The target is a VOC domain-containing protein from Rhizobium.

Target sequence: MNAAGIGRIILYAHDVDAMVAFYAHHFGFRARSVLGEAMTELTPVEGGTVLLIQKAGDGLTHGQSILELVFDVVDVDDFVTRATERGLAFSPVVQAEGYRYARTTDPNGNTISVSSRAFMPR

Starting binder sequence: GPKFTYPIELVDKVEIVMNEFIKKGLVFTYILKEGKESVDLTVVAHKPLSEEEAEELKKEIDEAIANL

The predicted pose of the binder on its target:
């Protein structure tokens, strides 16, 4: 029996449609929601972790999360350039030791990033 | 992107066709919203589509569904 991996991450959203559109338009998730179900399922096209978008309860403030979603991309500069063309701004690309990364925010104010770290030699 | 509505009994076929269209590079992705009697499909294209391109896309989707 293999160890369990992270299969799903729930993101709470004040505006579910905006969050769904953001991840679909900028990160290519395919989305499916069903009337009466609490969560919209976002499935990555080429594998990876499923995101579940759920409406935040009234009065809940999505406080500062100490979690950051990191999207693995081979070419961070190209991704950022193309995302900018689609209206998503990133912080300046940072050169780390052997990889590059950049940060942005989603419509609910969560920090997310793209990084080439997954593709650096170990 | 363009939005199309289908009877709810077609939702699984719509999903199959749209997943194939992603693999073929015909669309970037899609959003399905299931209601009680219908499903709304929003297509996310690689670039904005004209009205004519959206109409042609709908015809291609409908044909693919019919061929399942």
């Amino acid at each position: 029996m293999n160890a369990a991996g992270i299969g799903r991450i729930i993101l709470y959203a004040h505006d579910v449609d905006a969050m769904v559109a953001f991840y679909a338009h900028h990160f290519g998730f395919r989305a499916r929601s069903v009337l009466g179900e609490a969560m919209t399922e976002l499935t990555p096209v080429e594998g990876g972790t499923v995101l579940l978008i759920q409406k935040a309860g009234d009065g809940l403030t999505h406080g500062q999360s100490i979690l950051e979603l990191v999207f693995d991309v081979v070419d961070v500069d190209d991704f950022v350039t193309r995302a900018t063309e689609r209206g998503l701004a990133f912080s300046p690309v940072v050169q780390a030791e052997g990889y590059r990364y950049a940060r942005t925010t989603d419509p609910n104010g969560n920090t997310i990033s793209v990084s080439s770290r997954a593709f650096m030699p170990r | 992107g363009p939005k199309f509505t289908y009877p709810i009994e077609l939702v699984d076929k719509v999903e199959i066709v749209m997943n194939e269209f992603i693999k073929k590079g015909l669309v970037f992705t899609y959003i399905l919203k299931e209601g009680k009697e219908s499903v709304d499909l929003t297509v996310v294209a690689h670039k904005p589509l004209s009205e004519e391109e959206a109409e042609e896309l709908k015809k291609e989707i409908d044909e693919a569904i019919a061929n399942l």

All structures and changes in binding described here are a computational model's predictions, and none has been measured.

The first candidate, I22P+E34K, is predicted to associate with the target far less readily than its parent, the starting design. In the parent, I22 on the binder's first helix rests against target V45, and E34 on its second strand forms a salt bridge with target R32. The variant has no reliably modelled binding geometry. Proline may disrupt the helix, and lysine puts a positive charge beside an arginine, but the two effects cannot be separated. Neither edit is kept.

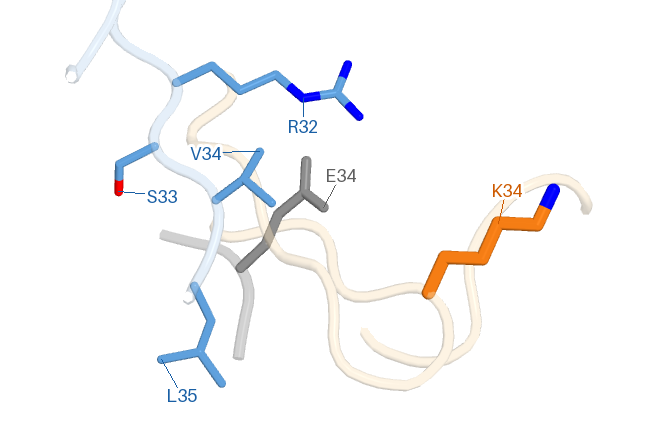
E34K laid onto the parent's pose near target R32, S33, V34 and L35, with the old side chain in gray, the new one in orange and target residues in blue. Here and below, any dashes link polar atoms that lie close in one sampled model; the text goes by what most predictions agree on, which may be fewer bonds.

E15S is classed as affinity-preserving by the model. E15, on the binder's first helix, lies against target R32 and pairs with its charge, whereas the short serine makes no lasting contact. The salt bridge therefore seems dispensable, perhaps because the binder's D12 and E34 also engage that arginine. The parent stays.

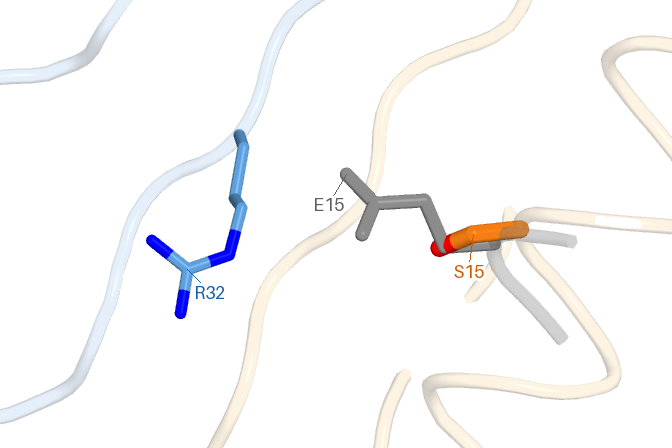
The E15S edit beside target R32.

As a result of T29A+V44I, predicted affinity increases. T29, on the binder's second strand, touches target A24, G28 and F29 and hydrogen-bonds to the backbone of F29 and R30; alanine keeps only the G28 contact. On the third strand, V44 merely grazes target H25, while the larger isoleucine settles against both A24 and H25. Binder I31 also reaches target A21, and binder E34 gains contact with target S33 but loses a backbone hydrogen bond to L35. Nonpolar packing on the target helix may outweigh the lost hydrogen bonds, though neither edit can be credited alone. This candidate becomes the parent.

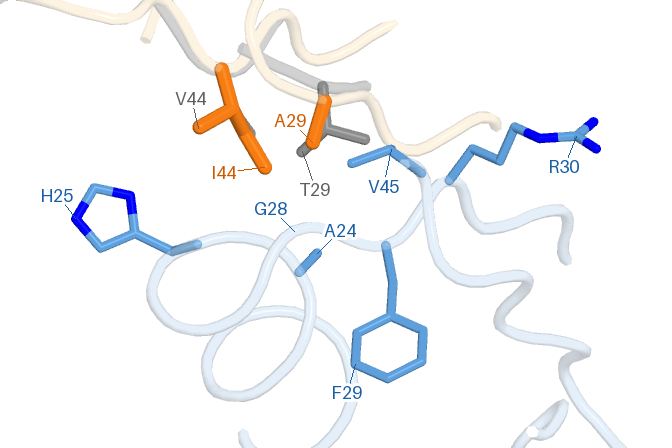
T29A+V44I with target A24, H25, G28, F29, R30 and V45.

Computed binding by the E34I variant surpasses that of the parent. Isoleucine gives up the glutamate's salt bridge with target R32 and packs against that arginine instead, keeps the contact with target V34, and restores the backbone hydrogen bond to L35 alongside the one to S33. Elsewhere, binder F28 gains target F27, while binder D12 and L32 lose their hold on R32. A β-branched residue suits a strand and can cover the aliphatic stem of an arginine, which plausibly explains the gain. E34I is carried forward, so the parent is now T29A+V44I+E34I.

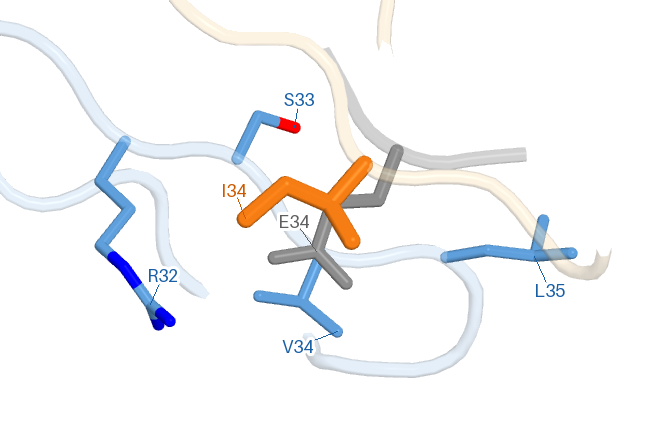
E34I beside target R32, S33, V34 and L35.

The E15Y variant is expected to associate far less readily than the parent. The salt bridge from binder E15 to target R32 is removed, and the model finds no dependable placement for the binder. Since serine was tolerated here, the bulky ring is a likelier cause than the missing charge, although the earlier parent had other acidic partners for R32. The edit is dropped.

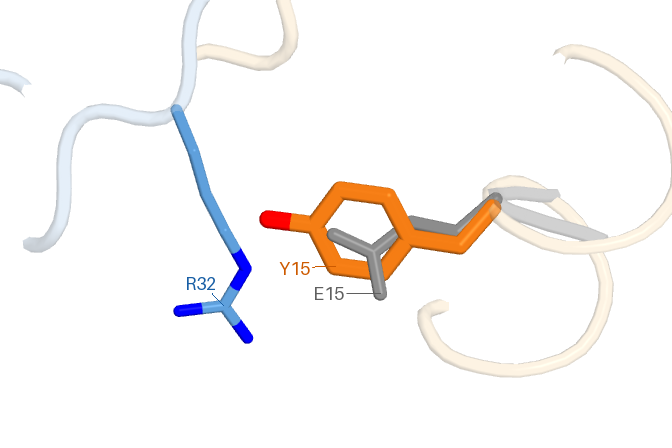
E15Y laid onto the parent's pose next to target R32.

V11A+K36E registers in the model as affinity-preserving. Position 11, on the binder's first helix, has no persistent target contact as either valine or alanine. Binder loop residue 36 only brushes target L35, whichever charge it carries. Both appear to lie outside the working interface, and the parent is unchanged.

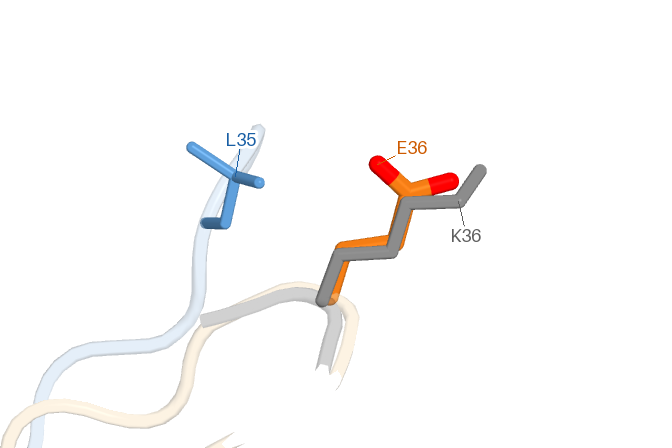
The K36E edit near target L35.

With A29W, predicted affinity falls sharply. The parent's A29 sits against target G28, where the target's helix gives way to a strand, and the tryptophan variant yields no credible complex. Glycine lets a partner come very close to the backbone, and an indole ring probably cannot fit at that distance. Alanine stays.

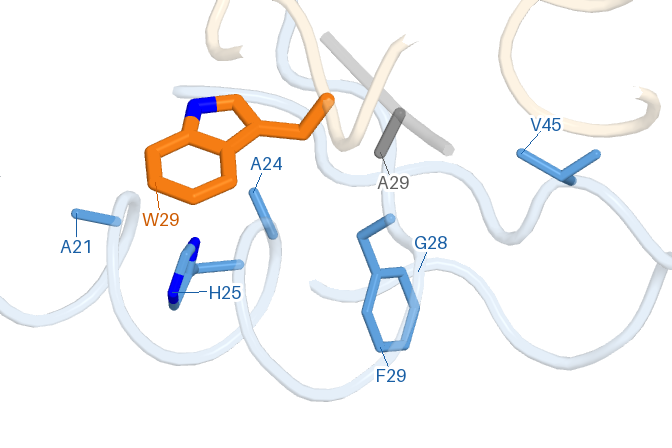
A29W among target A21, A24, H25, G28, F29 and V45.

Modelled binding by the F28Y+K33P variant trails that of the parent. Both edits lie on the binder's second strand. Tyrosine keeps the phenylalanine's contact with target G28 and adds a hydrogen bond to its backbone, but loses target F27. Proline gives up the salt bridge from K33 to target D17 and only skims target S33. Proline also lacks an amide hydrogen and fits poorly in a paired strand, but either edit could be responsible, and both are discarded.

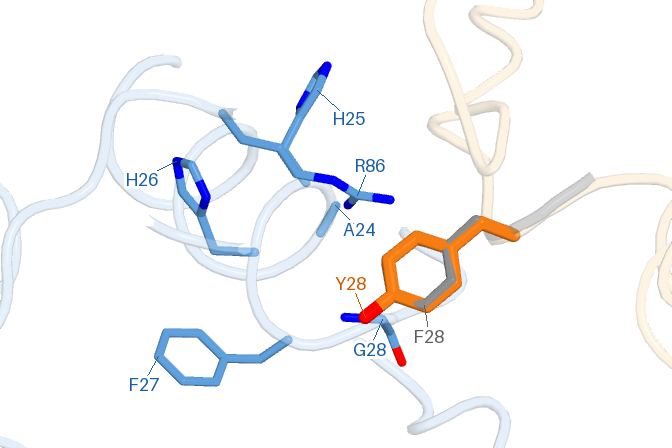
F28Y with target A24, H25, H26, F27, G28 and R86.

The I34R variant is predicted to associate less readily than the parent. Arginine preserves the backbone hydrogen bonds to target S33 and L35 and the contact with V34, yet no longer packs against target R32. With the strand pairing intact, the loss probably comes from the side chain, which trades a nonpolar contact for a positive charge near another. The lysine in I22P+E34K is consistent with this reading. Isoleucine is retained.

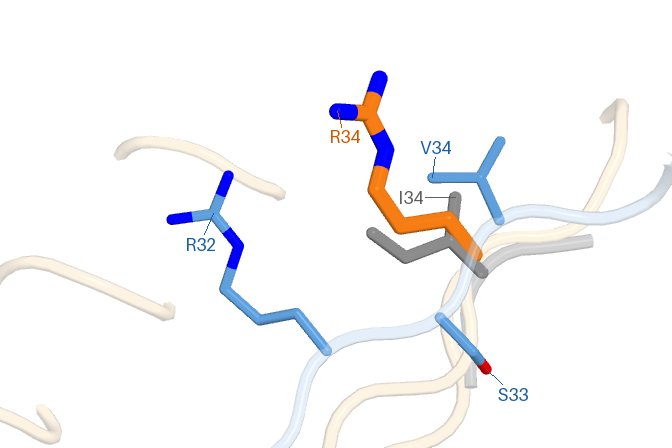
I34R facing target R32, S33 and V34.

V11A on its own is rated affinity-preserving in the prediction. Neither side chain at this binder helix position holds a contact with the target, so trimming it removes nothing from the interface. This agrees with V11A+K36E, and the parent stands.

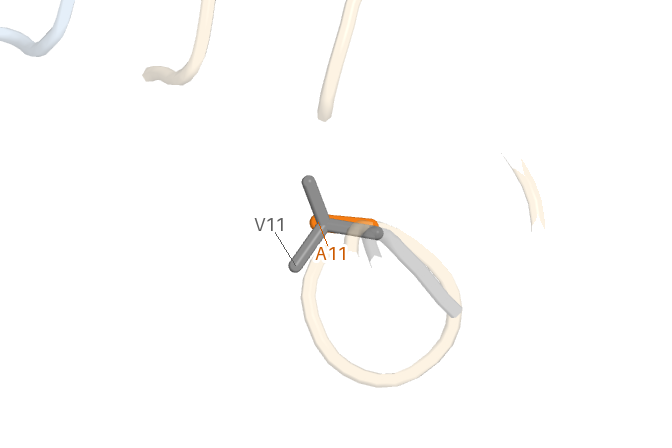
The V11A edit, with no target residue close enough to be drawn.

After K36F, computed affinity holds. The aromatic ring, like the lysine before it, makes only glancing contact with target L35. A hydrophobic side chain near a leucine might look promising, but this binder loop apparently does not press the two together. The edit is not adopted.

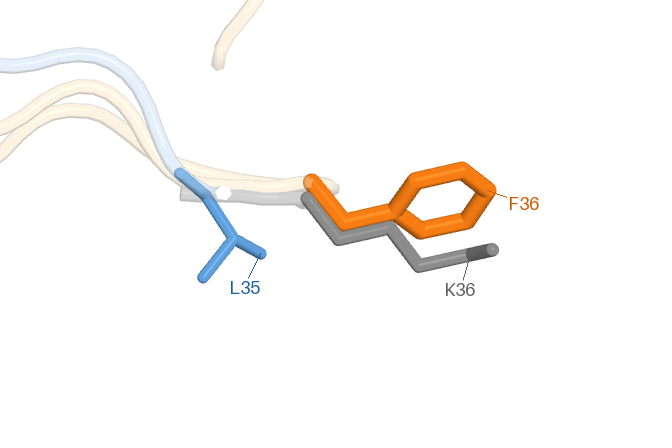
The K36F edit near target L35.

Predicted binding by the L32D variant falls short of the parent's. The backbone of this binder strand residue still hydrogen-bonds to target A31 and S33, but the aspartate forms no salt bridge with nearby target R32. Elsewhere, binder N19 stops packing against target R30, and binder I31 loses target A21. Aspartate is a poor strand former, and it may loosen the seating of neighbouring side chains. Leucine remains.

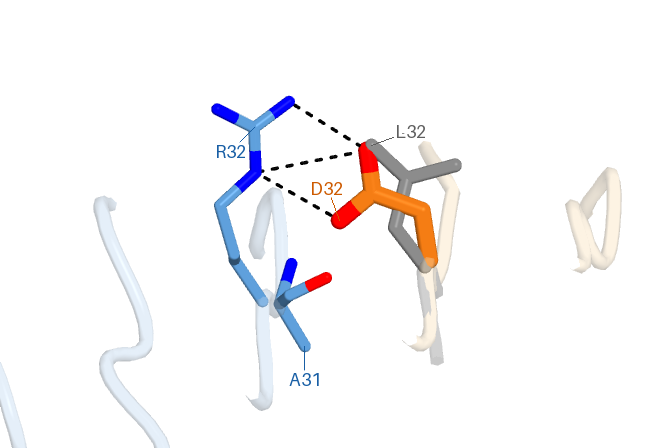
L32D beside target A31 and R32.

The K33Y variant is expected to associate about as readily as the parent. On the binder's second strand, lysine's salt bridge with target D17 gives way to tyrosine's packing against target S33. Either the new contact compensates or the ion pair contributes little. This also suggests that the lost salt bridge alone does not explain F28Y+K33P. The parent keeps its lysine.

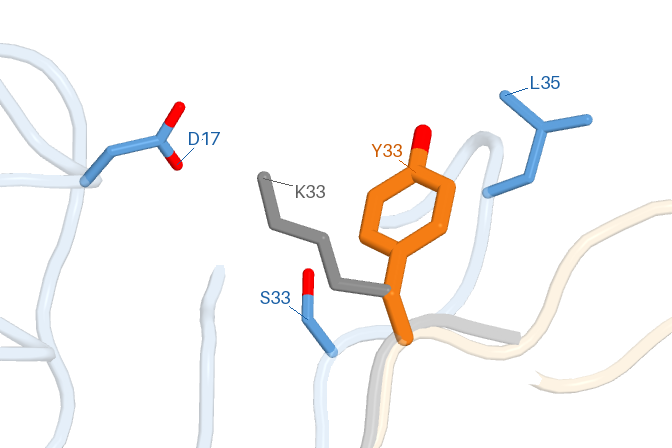
K33Y with target D17, S33 and L35.

The model places N19E among the affinity-preserving edits. N19, on the binder's first helix, lies against target R30 and hydrogen-bonds to it; glutamate keeps the packing and forms a salt bridge. Meanwhile binder I22 loses target R30, binder F28 loses target F27, and binder I31 loses target A21. These losses may cancel any benefit from the charge pair, and the edit is not carried forward.

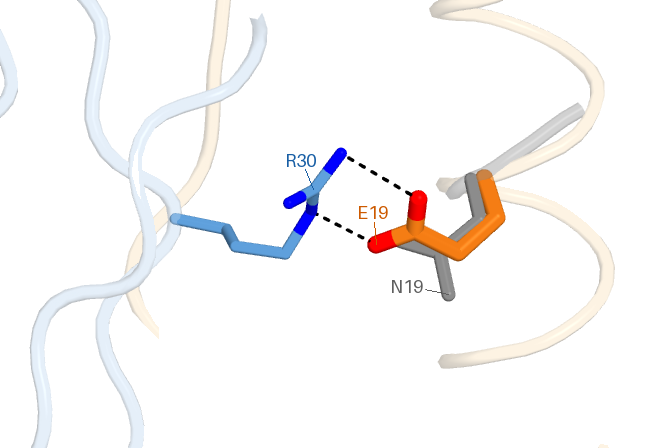
The N19E edit against target R30.

As a result of A29Q, predicted affinity decreases steeply. Where alanine touches only target G28, glutamine hydrogen-bonds to the G28 backbone and also reaches target F29 and R30. However, binder N19 and I22 no longer pack against R30, and binder F28 loses target F27. The longer side chain seems to make its own contacts at its neighbours' expense, perhaps by wedging the surfaces apart. The parent is retained.

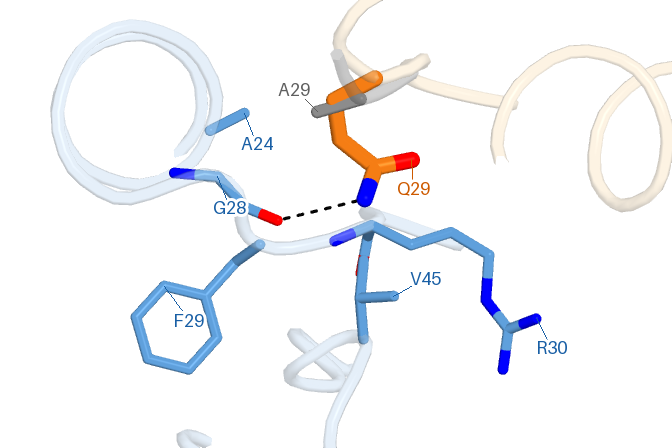
A29Q among target A24, G28, F29, R30 and V45.

Modelled binding by the A29P variant lags far behind that of the parent. Proline extends the contact from target G28 to F29, R30 and V45, while binder I22, F28 and I31 lose target R30, F27 and A21, respectively. Its ring is compact but constrains the backbone, and may distort the binder's strand where it meets the target. As with glutamine, a wider reach from this position comes with poorer packing around it, and alanine is kept.

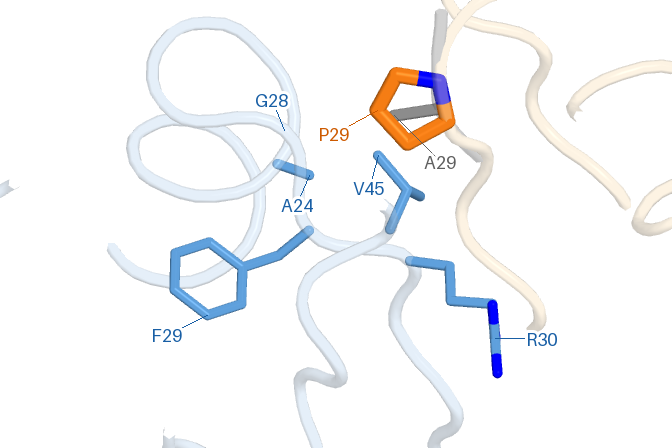
A29P among target A24, G28, F29, R30 and V45.

The F28Y+I31K variant is predicted to associate far less readily than the parent, and the model cannot settle on a bound arrangement. In the parent, binder F28 lies against target F27 and G28, and binder I31 fills a nonpolar patch formed by target V20, A21, A24 and A31. Burying a lysine there would be costly and is the likelier cause. Still, F28Y appears only in paired edits, both unfavorable, so it may share the blame. Neither edit is kept.

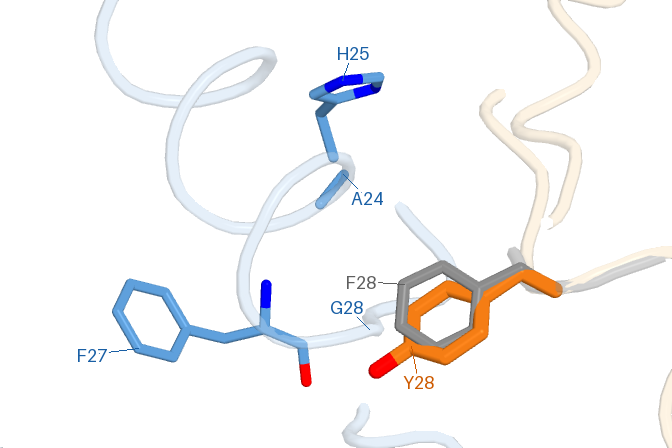
F28Y laid onto the parent's pose near target A24, H25, F27 and G28.

The best design overall is T29A+V44I+E34I, which has a confidently modelled interface and is predicted to bind far better than the starting design.

Final binder sequence: GPKFTYPIELVDKVEIVMNEFIKKGLVFAYILKIGKESVDLTVIAHKPLSEEEAEELKKEIDEAIANL

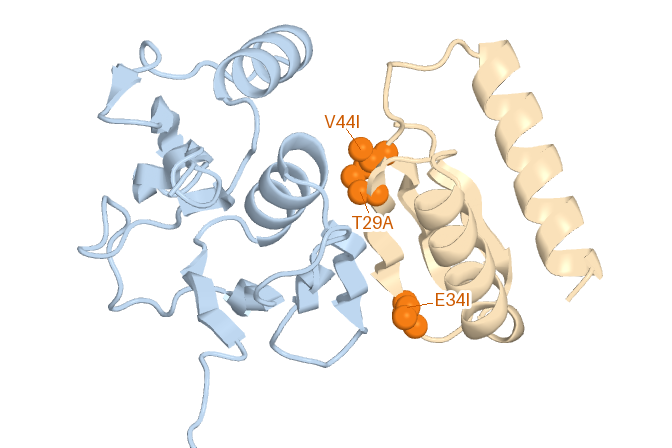
The whole final complex, with the target in pale blue, the binder in pale orange and the side chains that differ from the start as orange spheres.

For this target, the predictions favor a binder strand that pairs through the backbone of positions 30, 32 and 34 with target A31, S33 and L35, supported by nonpolar side chains. At binder position 34, isoleucine against target R32 and V34 does better than glutamate or arginine, and at position 32 leucine does better than aspartate. Binder I31 covers the patch at target V20, A21, A24 and A31, I44 meets target A24 and H25, I22 meets target R30 and V45, and F28 lies against target F27 and G28. These four are best kept hydrophobic, although none was varied alone. Binder position 29, tight against target G28, favors a small residue, with alanine in the best design and tryptophan, glutamine and proline all strongly disfavored.

The polar contacts look more negotiable. Binder position 15 accepts glutamate or, in the starting design, serine; position 19 accepts asparagine or glutamate; and position 33 accepts lysine or tyrosine. Positions 11 and 36 show no preference among the residues tried. The predictions argue against bulk at 15 or 29, positive charge at 34, and probably a buried charge at 31 or proline in the contacting helix and strand. They favor a well-seated strand with close nonpolar packing over added salt bridges or side-chain hydrogen bonds.